Sequence changes in a nanobody designed against methionyl-tRNA formyltransferase

The target was methionyl-tRNA formyltransferase from Eubacteriales, possibly a single domain of it: MDFQKNEVTALRIVFMGTPEFAVPSLEMLVREGYEVVTVVTQPDKPKGRGKKTAMPPVKEFAIKNNIEVLQPSKVKTPEFVNAIRDLKPDLLVTAAYGKILPQDVLDIPPYGA

The starting nanobody, numbered sequentially rather than by an antibody scheme, was: QVQLQESGGGLVQAGGSLKLSCTASGLVDGIEAMGWFRQIARKKREFVASIDVKDSSTNYLDSVKGRFIISRDDAKNTLYLQMNSLKPEDTAVYYCAAEVEVDDDRGIYNVIYWGQGTQVTVSS

Co-folded model of the target and the binder:
Amino acid sequence: MDFQKNEVTALRIVFMGTPEFAVPSLEMLVREGYEVVTVVTQPDKPKGRGKKTAMPPVKEFAIKNNIEVLQPSKVKTPEFVNAIRDLKPDLLVTAAYGKILPQDVLDIPPYGA
Amino acid sequence: QVQLQESGGGLVQAGGSLKLSCTASGLVDGIEAMGWFRQIARKKREFVASIDVKDSSTNYLDSVKGRFIISRDDAKNTLYLQMNSLKPEDTAVYYCAAEVEVDDDRGIYNVIYWGQGTQVTVSS
Repeated sequence: MDFQKNEVTALRIVFMGTPEFAVPSLEMLVREGYEVVTVVTQPDKPKGRGKKTAMPPVKEFAIKNNIEVLQPSKVKTPEFVNAIRDLKPDLLVTAAYGKILPQDVLDIPPYGA
Repeated sequence: QVQLQESGGGLVQAGGSLKLSCTASGLVDGIEAMGWFRQIARKKREFVASIDVKDSSTNYLDSVKGRFIISRDDAKNTLYLQMNSLKPEDTAVYYCAAEVEVDDDRGIYNVIYWGQGTQVTVSS
């Protein structure tokens, strides 16, 4: 046995991303058996001429895969920092999230962001 | 789409002051927030300060609170960082960043644009 999958998949991952082209990264993590404990994505936004609210593609994927979703309107607040800290992430994985994150958030996971 | 040009870096004695500027050009209407990051030698790029375009709310790295002041001139699309009481550990390349909402054929999403950086050196 040259590799133990359970050692890698025990890491608690918070994934941050929004558009359709971020979904393949999240899908790979889920397919490979990583524990994605929460997905952080942008709030639902109006789309098209009808101004109907649409969920981000990353949120849509997370719902289909029963992954908890967090959609903060503000990421530079103690409330958001504490929310991420309470998830006890080992790693933050960002793919096209597009919000400036404060250092307090980036320092939370021991294996980095 | 958005181009960021920093200026105002240089050499300064400890305890001194510098004011950095960052002018945004291109499709600037989508800018929702701007900020400053810095790269200290042999360390990761770290957040310094940010300002929200809509409500002008600000956030600061704890170690710069009370010494650095971020501000923005909406008419000039220019971001500033007033850096006071500078310390040798503030020596870094400072980068301007802009958080931009993009609406293209992939839909609506956010992207961060970066400037090329400006060197700040604080001598002891």

All structures and mutational effects described here were computed, and none was measured.

The S50M/N110L mutant was strongly disfavored by the calculation and was discarded. In the starting binder, S50 in CDR2 grazed target K76, and N110 in CDR3 packed against target G98. Both replacements were bulkier and less polar, but the mutant had no reliable pose in which to assess their fit.

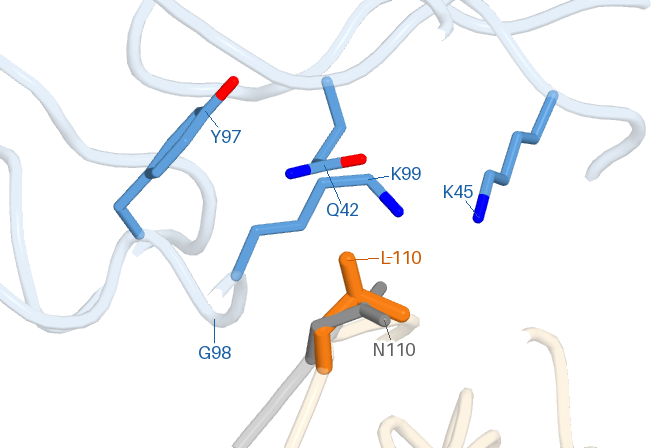
N110L near target Q42, K45, Y97, G98 and K99, with the old side chain gray, the new one orange and the target's residues blue. The close-ups each come from a single predicted structure, whose polar contacts are dashed; the text counts only contacts that most of the models share.

For R106Y/I108K, both in CDR3, the predicted effect was negative. Binder R106 had lightly touched target F21, while I108 had packed on target K45. The mutant could not be placed with confidence, although a lysine at 108 might be repelled by the target lysine beside it.

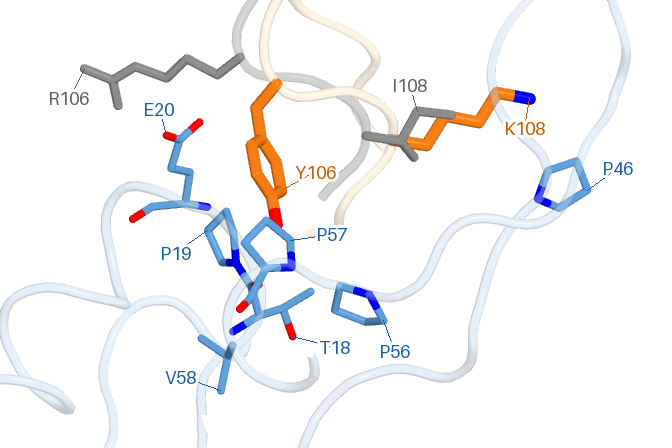
R106Y/I108K laid onto the parent pose, with target T18, P19, E20, P46 and P56 to V58.

E99W/E101D, also in CDR3, was a far poorer predicted binder. Binder E99 had formed salt bridges with target K76 and K99, packed on target K99 and I100, and hydrogen-bonded to the I100 backbone; binder E101 had paired with target K45. No dependable pose remained. Tryptophan lacks the charge for those salt bridges, and the shorter aspartate might not reach its partner.

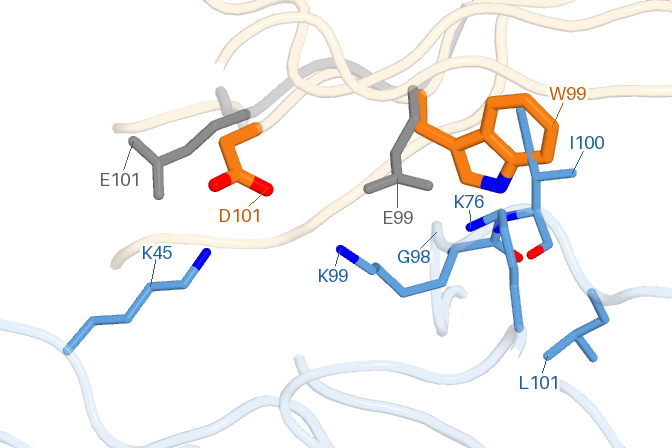
E99W/E101D laid onto the parent pose, with target K45, K76 and G98 to L101.

R106H/N110P was favored by the calculation and became the parent sequence. Binder H106 packed on target F21, which arginine had only brushed, and P110 extended the contact at target G98 to Q42 and K99. A flat imidazole suits an aromatic neighbor, and proline may have stiffened CDR3, but their contributions could not be separated.

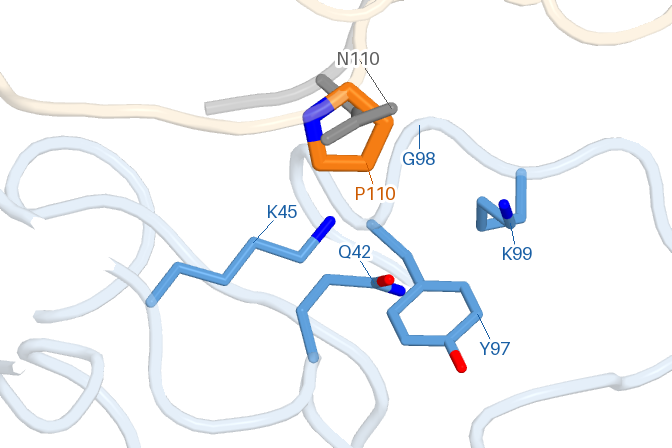
N110P beside target Q42, K45, Y97, G98 and K99.

D55E/E99Q was predicted to weaken binding greatly, leaving the parent unchanged. In the parent, CDR2 residue D55 formed a salt bridge with target K74, and E99 engaged target K76, K99 and I100. The mutant's pose was unresolved. Glutamine keeps the shape of glutamate, which suggested that the charge at 99 mattered, though the longer side chain at 55 could also have been responsible.

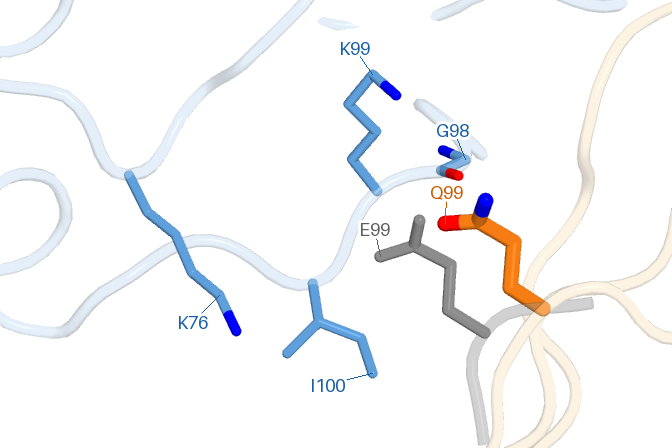
E99Q with target K76, G98, K99 and I100.

The predicted effect of N59E/V111I was strongly negative. Both binder positions were peripheral: N59 in CDR2 skimmed target K76 and P102, and V111 in CDR3 skimmed target G98. An acid near a lysine might have seemed suitable, yet no confident complex emerged, and these slight contacts did not explain why.

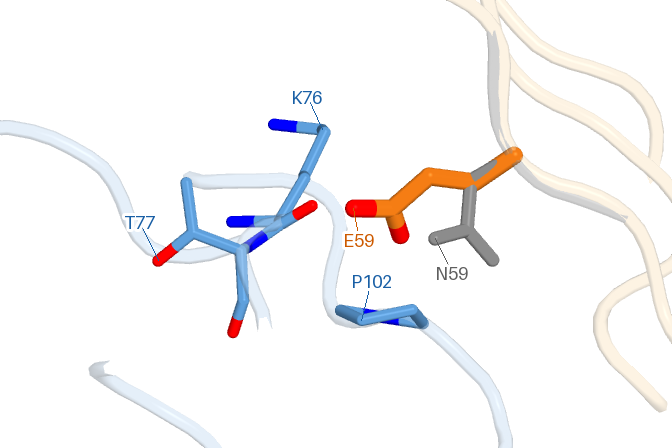
N59E laid onto the parent pose, near target K76, T77 and P102.

E99F/Y109W was heavily disfavored and lacked a trustworthy pose. Phenylalanine removed the carboxylate that binder E99 presented to target K76 and K99, probably a costly loss. In the same loop, Y109 had packed on target P19 and F21, and whether the larger indole could fit there remained unknown.

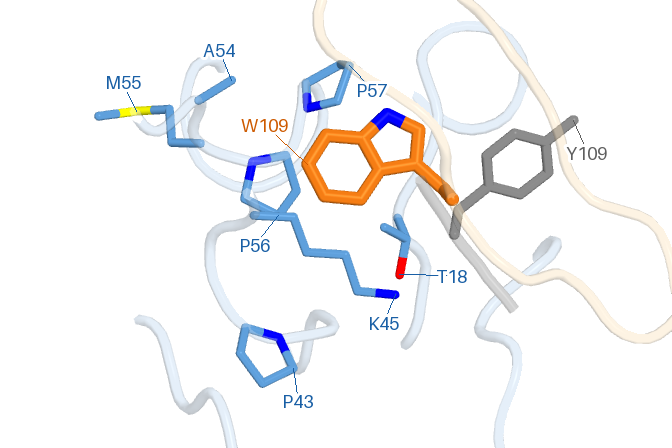
Y109W with target T18, P43, K45 and A54 to P57.

G35Q/D103Q was likewise a much poorer predicted binder, with no settled placement on the target. Binder G35 in CDR1 lay just within reach of target I100, and D103 in CDR3 formed a salt bridge with target K51. Crowding at the former glycine and loss of the negative charge were both plausible causes.

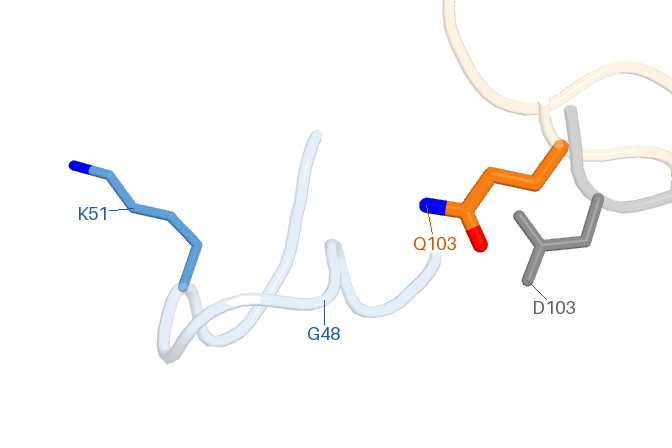
D103Q near target G48 and K51.

A33D/P110N was predicted to strengthen binding and was adopted as the parent sequence. In CDR1, A33 had made only glancing contact with target K76 and I100, whereas D33 formed a salt bridge with K76 and packed on I100. The restored binder N110 packed on target G98 and K99, giving up proline's packing on Q42. Salt bridges from binder E32 to target K99 and from binder E99 to target K76 were lost. The aspartate thus appeared to take over K76, a plausible but unisolated source of the gain.

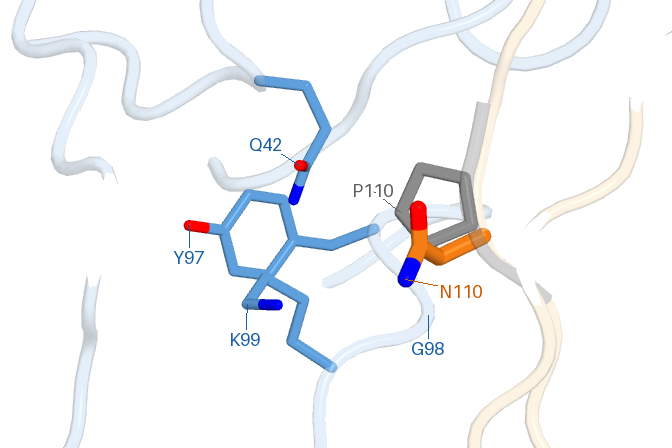
P110N beside target Q42, Y97, G98 and K99.

H106E/I108T had an essentially neutral predicted effect and was not retained. Binder H106 had hydrogen-bonded to target E20 and packed on F21, while E106 merely grazed target K47. Binder T108 kept the packing on target K45 and added hydrogen bonds to the backbone of target P46. Binder N110 gained a backbone hydrogen bond to target Q42 but left G98, and binder Y109 left target P19 and F21. New polar contacts seemed to offset the lost packing.

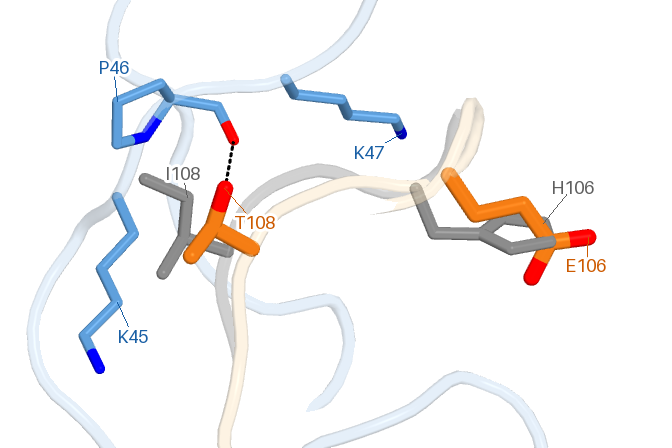
H106E/I108T with target K45, P46 and K47, the old binder laid onto the new pose.

N59V/I108V was a better predicted binder and became the parent sequence. The contacts at these sites did not account for the gain, since binder position 59 packed on target K76 and position 108 on target K45 both before and after. Compact valines may simply have fitted well against the hydrocarbon portions of these lysines.

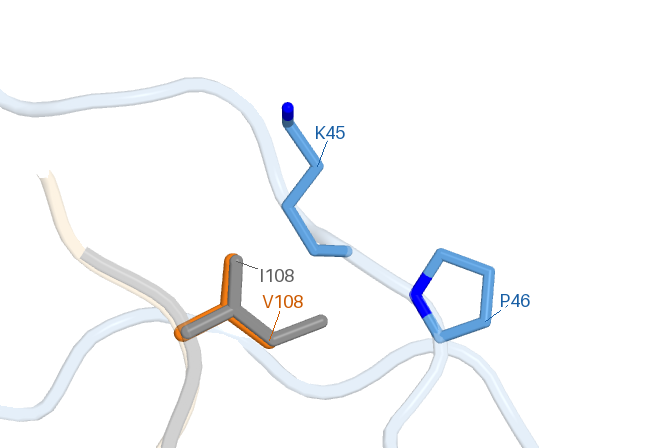
I108V against target K45 and P46.

V59T/N110G was disfavored by the calculation. Binder T59, similar in shape to valine, still packed on target K76. In contrast, N110 had hydrogen-bonded to target Q42 and packed on G98 and K99, while glycine made only faint contact with target Q42 and A96 to G98. The missing side chain was the likelier cause, although threonine's polarity may have contributed.

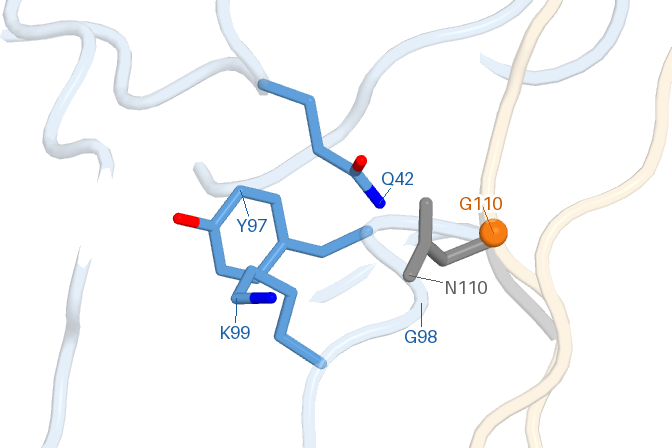
N110G with target Q42, Y97, G98 and K99.

For S50R/N110H, the predicted effect was strongly negative, and no pose could be assigned confidently. Arginine put a long, positive side chain where binder S50 had just touched target K76, inviting repulsion. Histidine may also have been too large for the site between target Q42, G98 and K99 that asparagine had occupied.

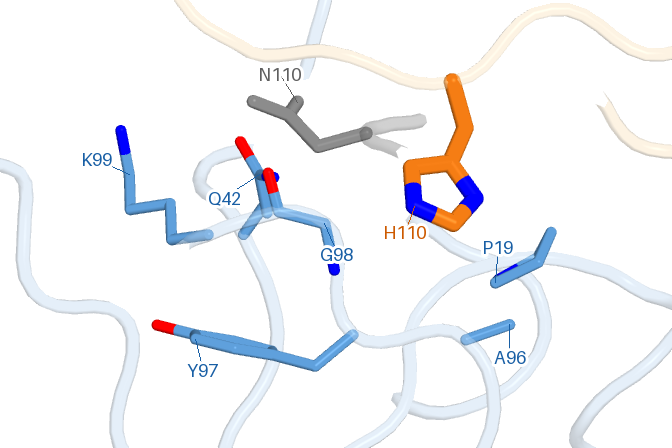
N110H among target P19, Q42 and A96 to K99.

V59N/D103E was predicted to weaken binding substantially. Binder N59 packed on target K76 as valine had. Binder D103 had no stable target contact in this parent, and E103 only brushed target G48 and R49. Nearby, binder H106 lost its packing on target F21, and binder Y109 its packing on target T18 and F21. The longer acid may have shifted CDR3, though the return to asparagine could also have carried a cost.

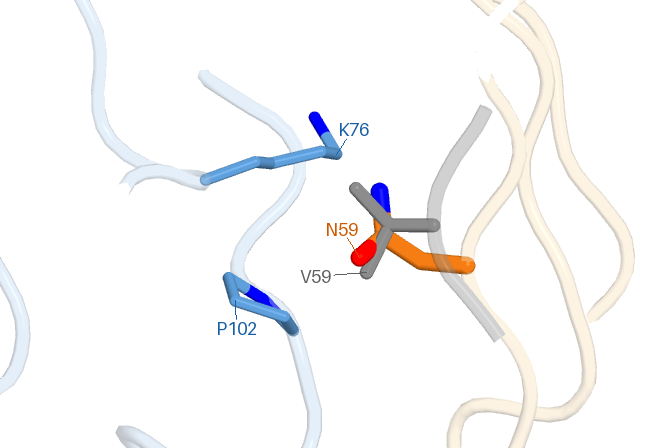
V59N near target K76 and P102.

E99W/I112H was strongly disfavored and yielded no credible complex. Both CDR3 residues had gripped the same target loop: binder E99 through a salt bridge to K99, packing and a hydrogen bond to the I100 backbone, and binder I112 by packing along G98, K99 and I100. Rigid rings were probably poor substitutes for the acid and its aliphatic neighbor.

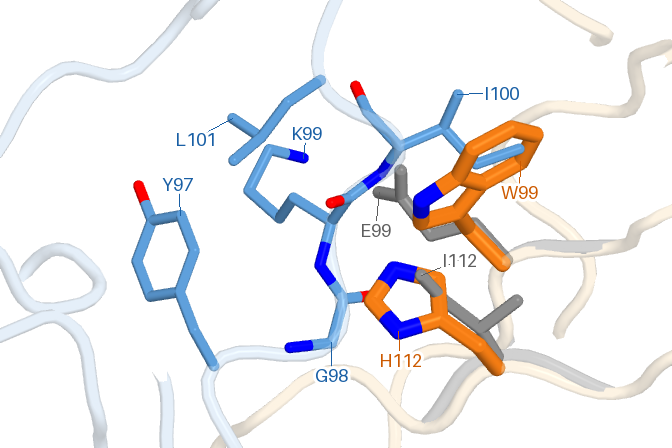
E99W/I112H laid onto the parent pose, with target Y97 to L101.

D33Y/A97L was a far poorer predicted binder, again without a reliable pose. Tyrosine removed the charge that paired binder D33 with target K76. Both D33 and A97, at the base of CDR3, bordered target I100, so enlarging them together may also have crowded that residue.

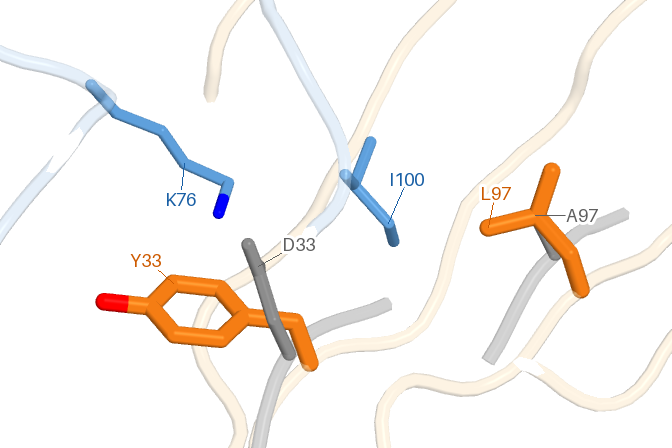
D33Y/A97L with target K76 and I100.

The predicted effect of E32R/V111F was negative. In CDR1, E32 had lightly touched target K99, and R32 made no steady contact, as might be expected of like charges. Binder F111 grazed target G98 just as valine had. The cost seemed to arise elsewhere, since binder H106 and Y109 no longer packed on target F21, nor binder N110 on target K99.

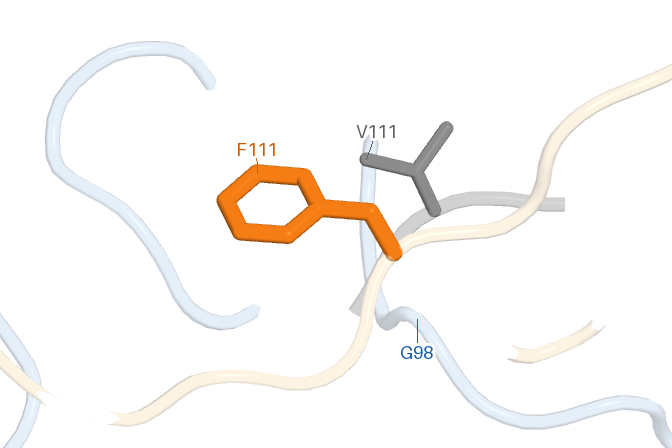
V111F next to target G98.

V108I/N110D was predicted to weaken binding markedly, despite added local contacts. Binder I108 packed on target P46 as well as K45. Binder D110 packed on target Q42, G98 and K99, made a backbone hydrogen bond with Q42 and formed a salt bridge with K99. However, binder H106 lost its packing on target F21, and binder Y109 on target T18. The new charge pair may have drawn CDR3 away from those residues.

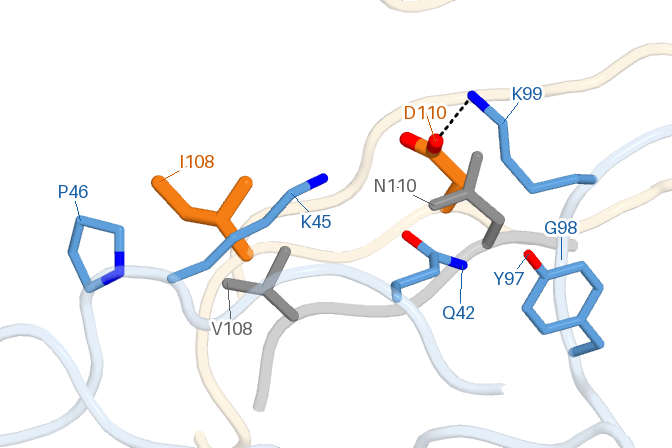
V108I/N110D with target Q42, K45, P46 and Y97 to K99.

D33E/H106Y was strongly disfavored by the calculation. Binder E33 kept the salt bridge with target K76 but not the packing on I100. Binder Y106 still packed on target F21 but lacked histidine's hydrogen bond to E20, and binder N110 stopped packing on target K99. Each larger residue preserved only part of its predecessor's role, which probably explained the decline.

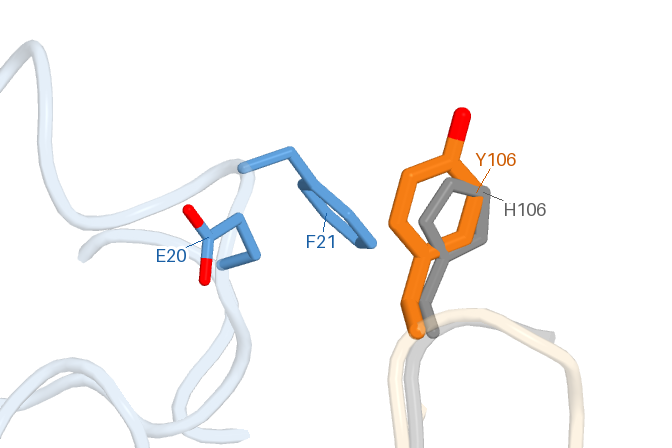
H106Y beside target E20 and F21.

The best design was the parent established by N59V/I108V. It carried A33D/N59V/R106H/I108V relative to the start, had a confidently modelled interface and was a far better predicted binder.

Its sequence was: QVQLQESGGGLVQAGGSLKLSCTASGLVDGIEDMGWFRQIARKKREFVASIDVKDSSTVYLDSVKGRFIISRDDAKNTLYLQMNSLKPEDTAVYYCAAEVEVDDDHGVYNVIYWGQGTQVTVSS

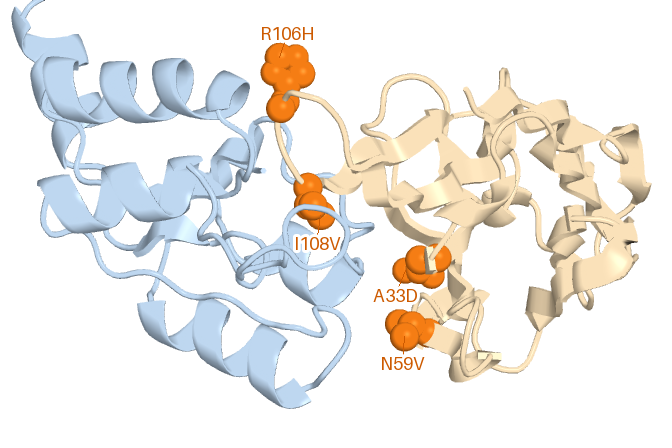
The final complex, with the target pale blue, the binder pale orange and the side chains that differ from the start as orange spheres.

Overall, the predictions favored a binder that enclosed the target's G98 to I100 loop and matched the surrounding lysines with acids. Binder F37, F47 and I112 supplied hydrophobic packing on target I100, and framework residues F47 and L61 covered target Q103. Binder D33, E99 and E101 paired with target K76, K99 and K45, respectively. Valines at binder positions 59 and 108 lay against target K76 and K45, asparagine at 110 hydrogen-bonded to target Q42, and histidine at 106 with tyrosine at 109 covered the target patch from T18 to F21. Binder D62 remained close to the like-charged target D104 and was never varied.

Because mutations came in pairs, the preferences at individual positions were inferences. Every mutant that replaced binder E99 was strongly disfavored, as were those with larger residues at binder positions 35, 50 or 97, or with glutamate or tyrosine in place of D33. At 110, only asparagine and proline appeared in favored mutants. The predictions also argued against positive charges facing the target's lysines, and against changes that loosened CDR3 from target F21 without compensation; a new salt bridge was not enough to make up for that loss.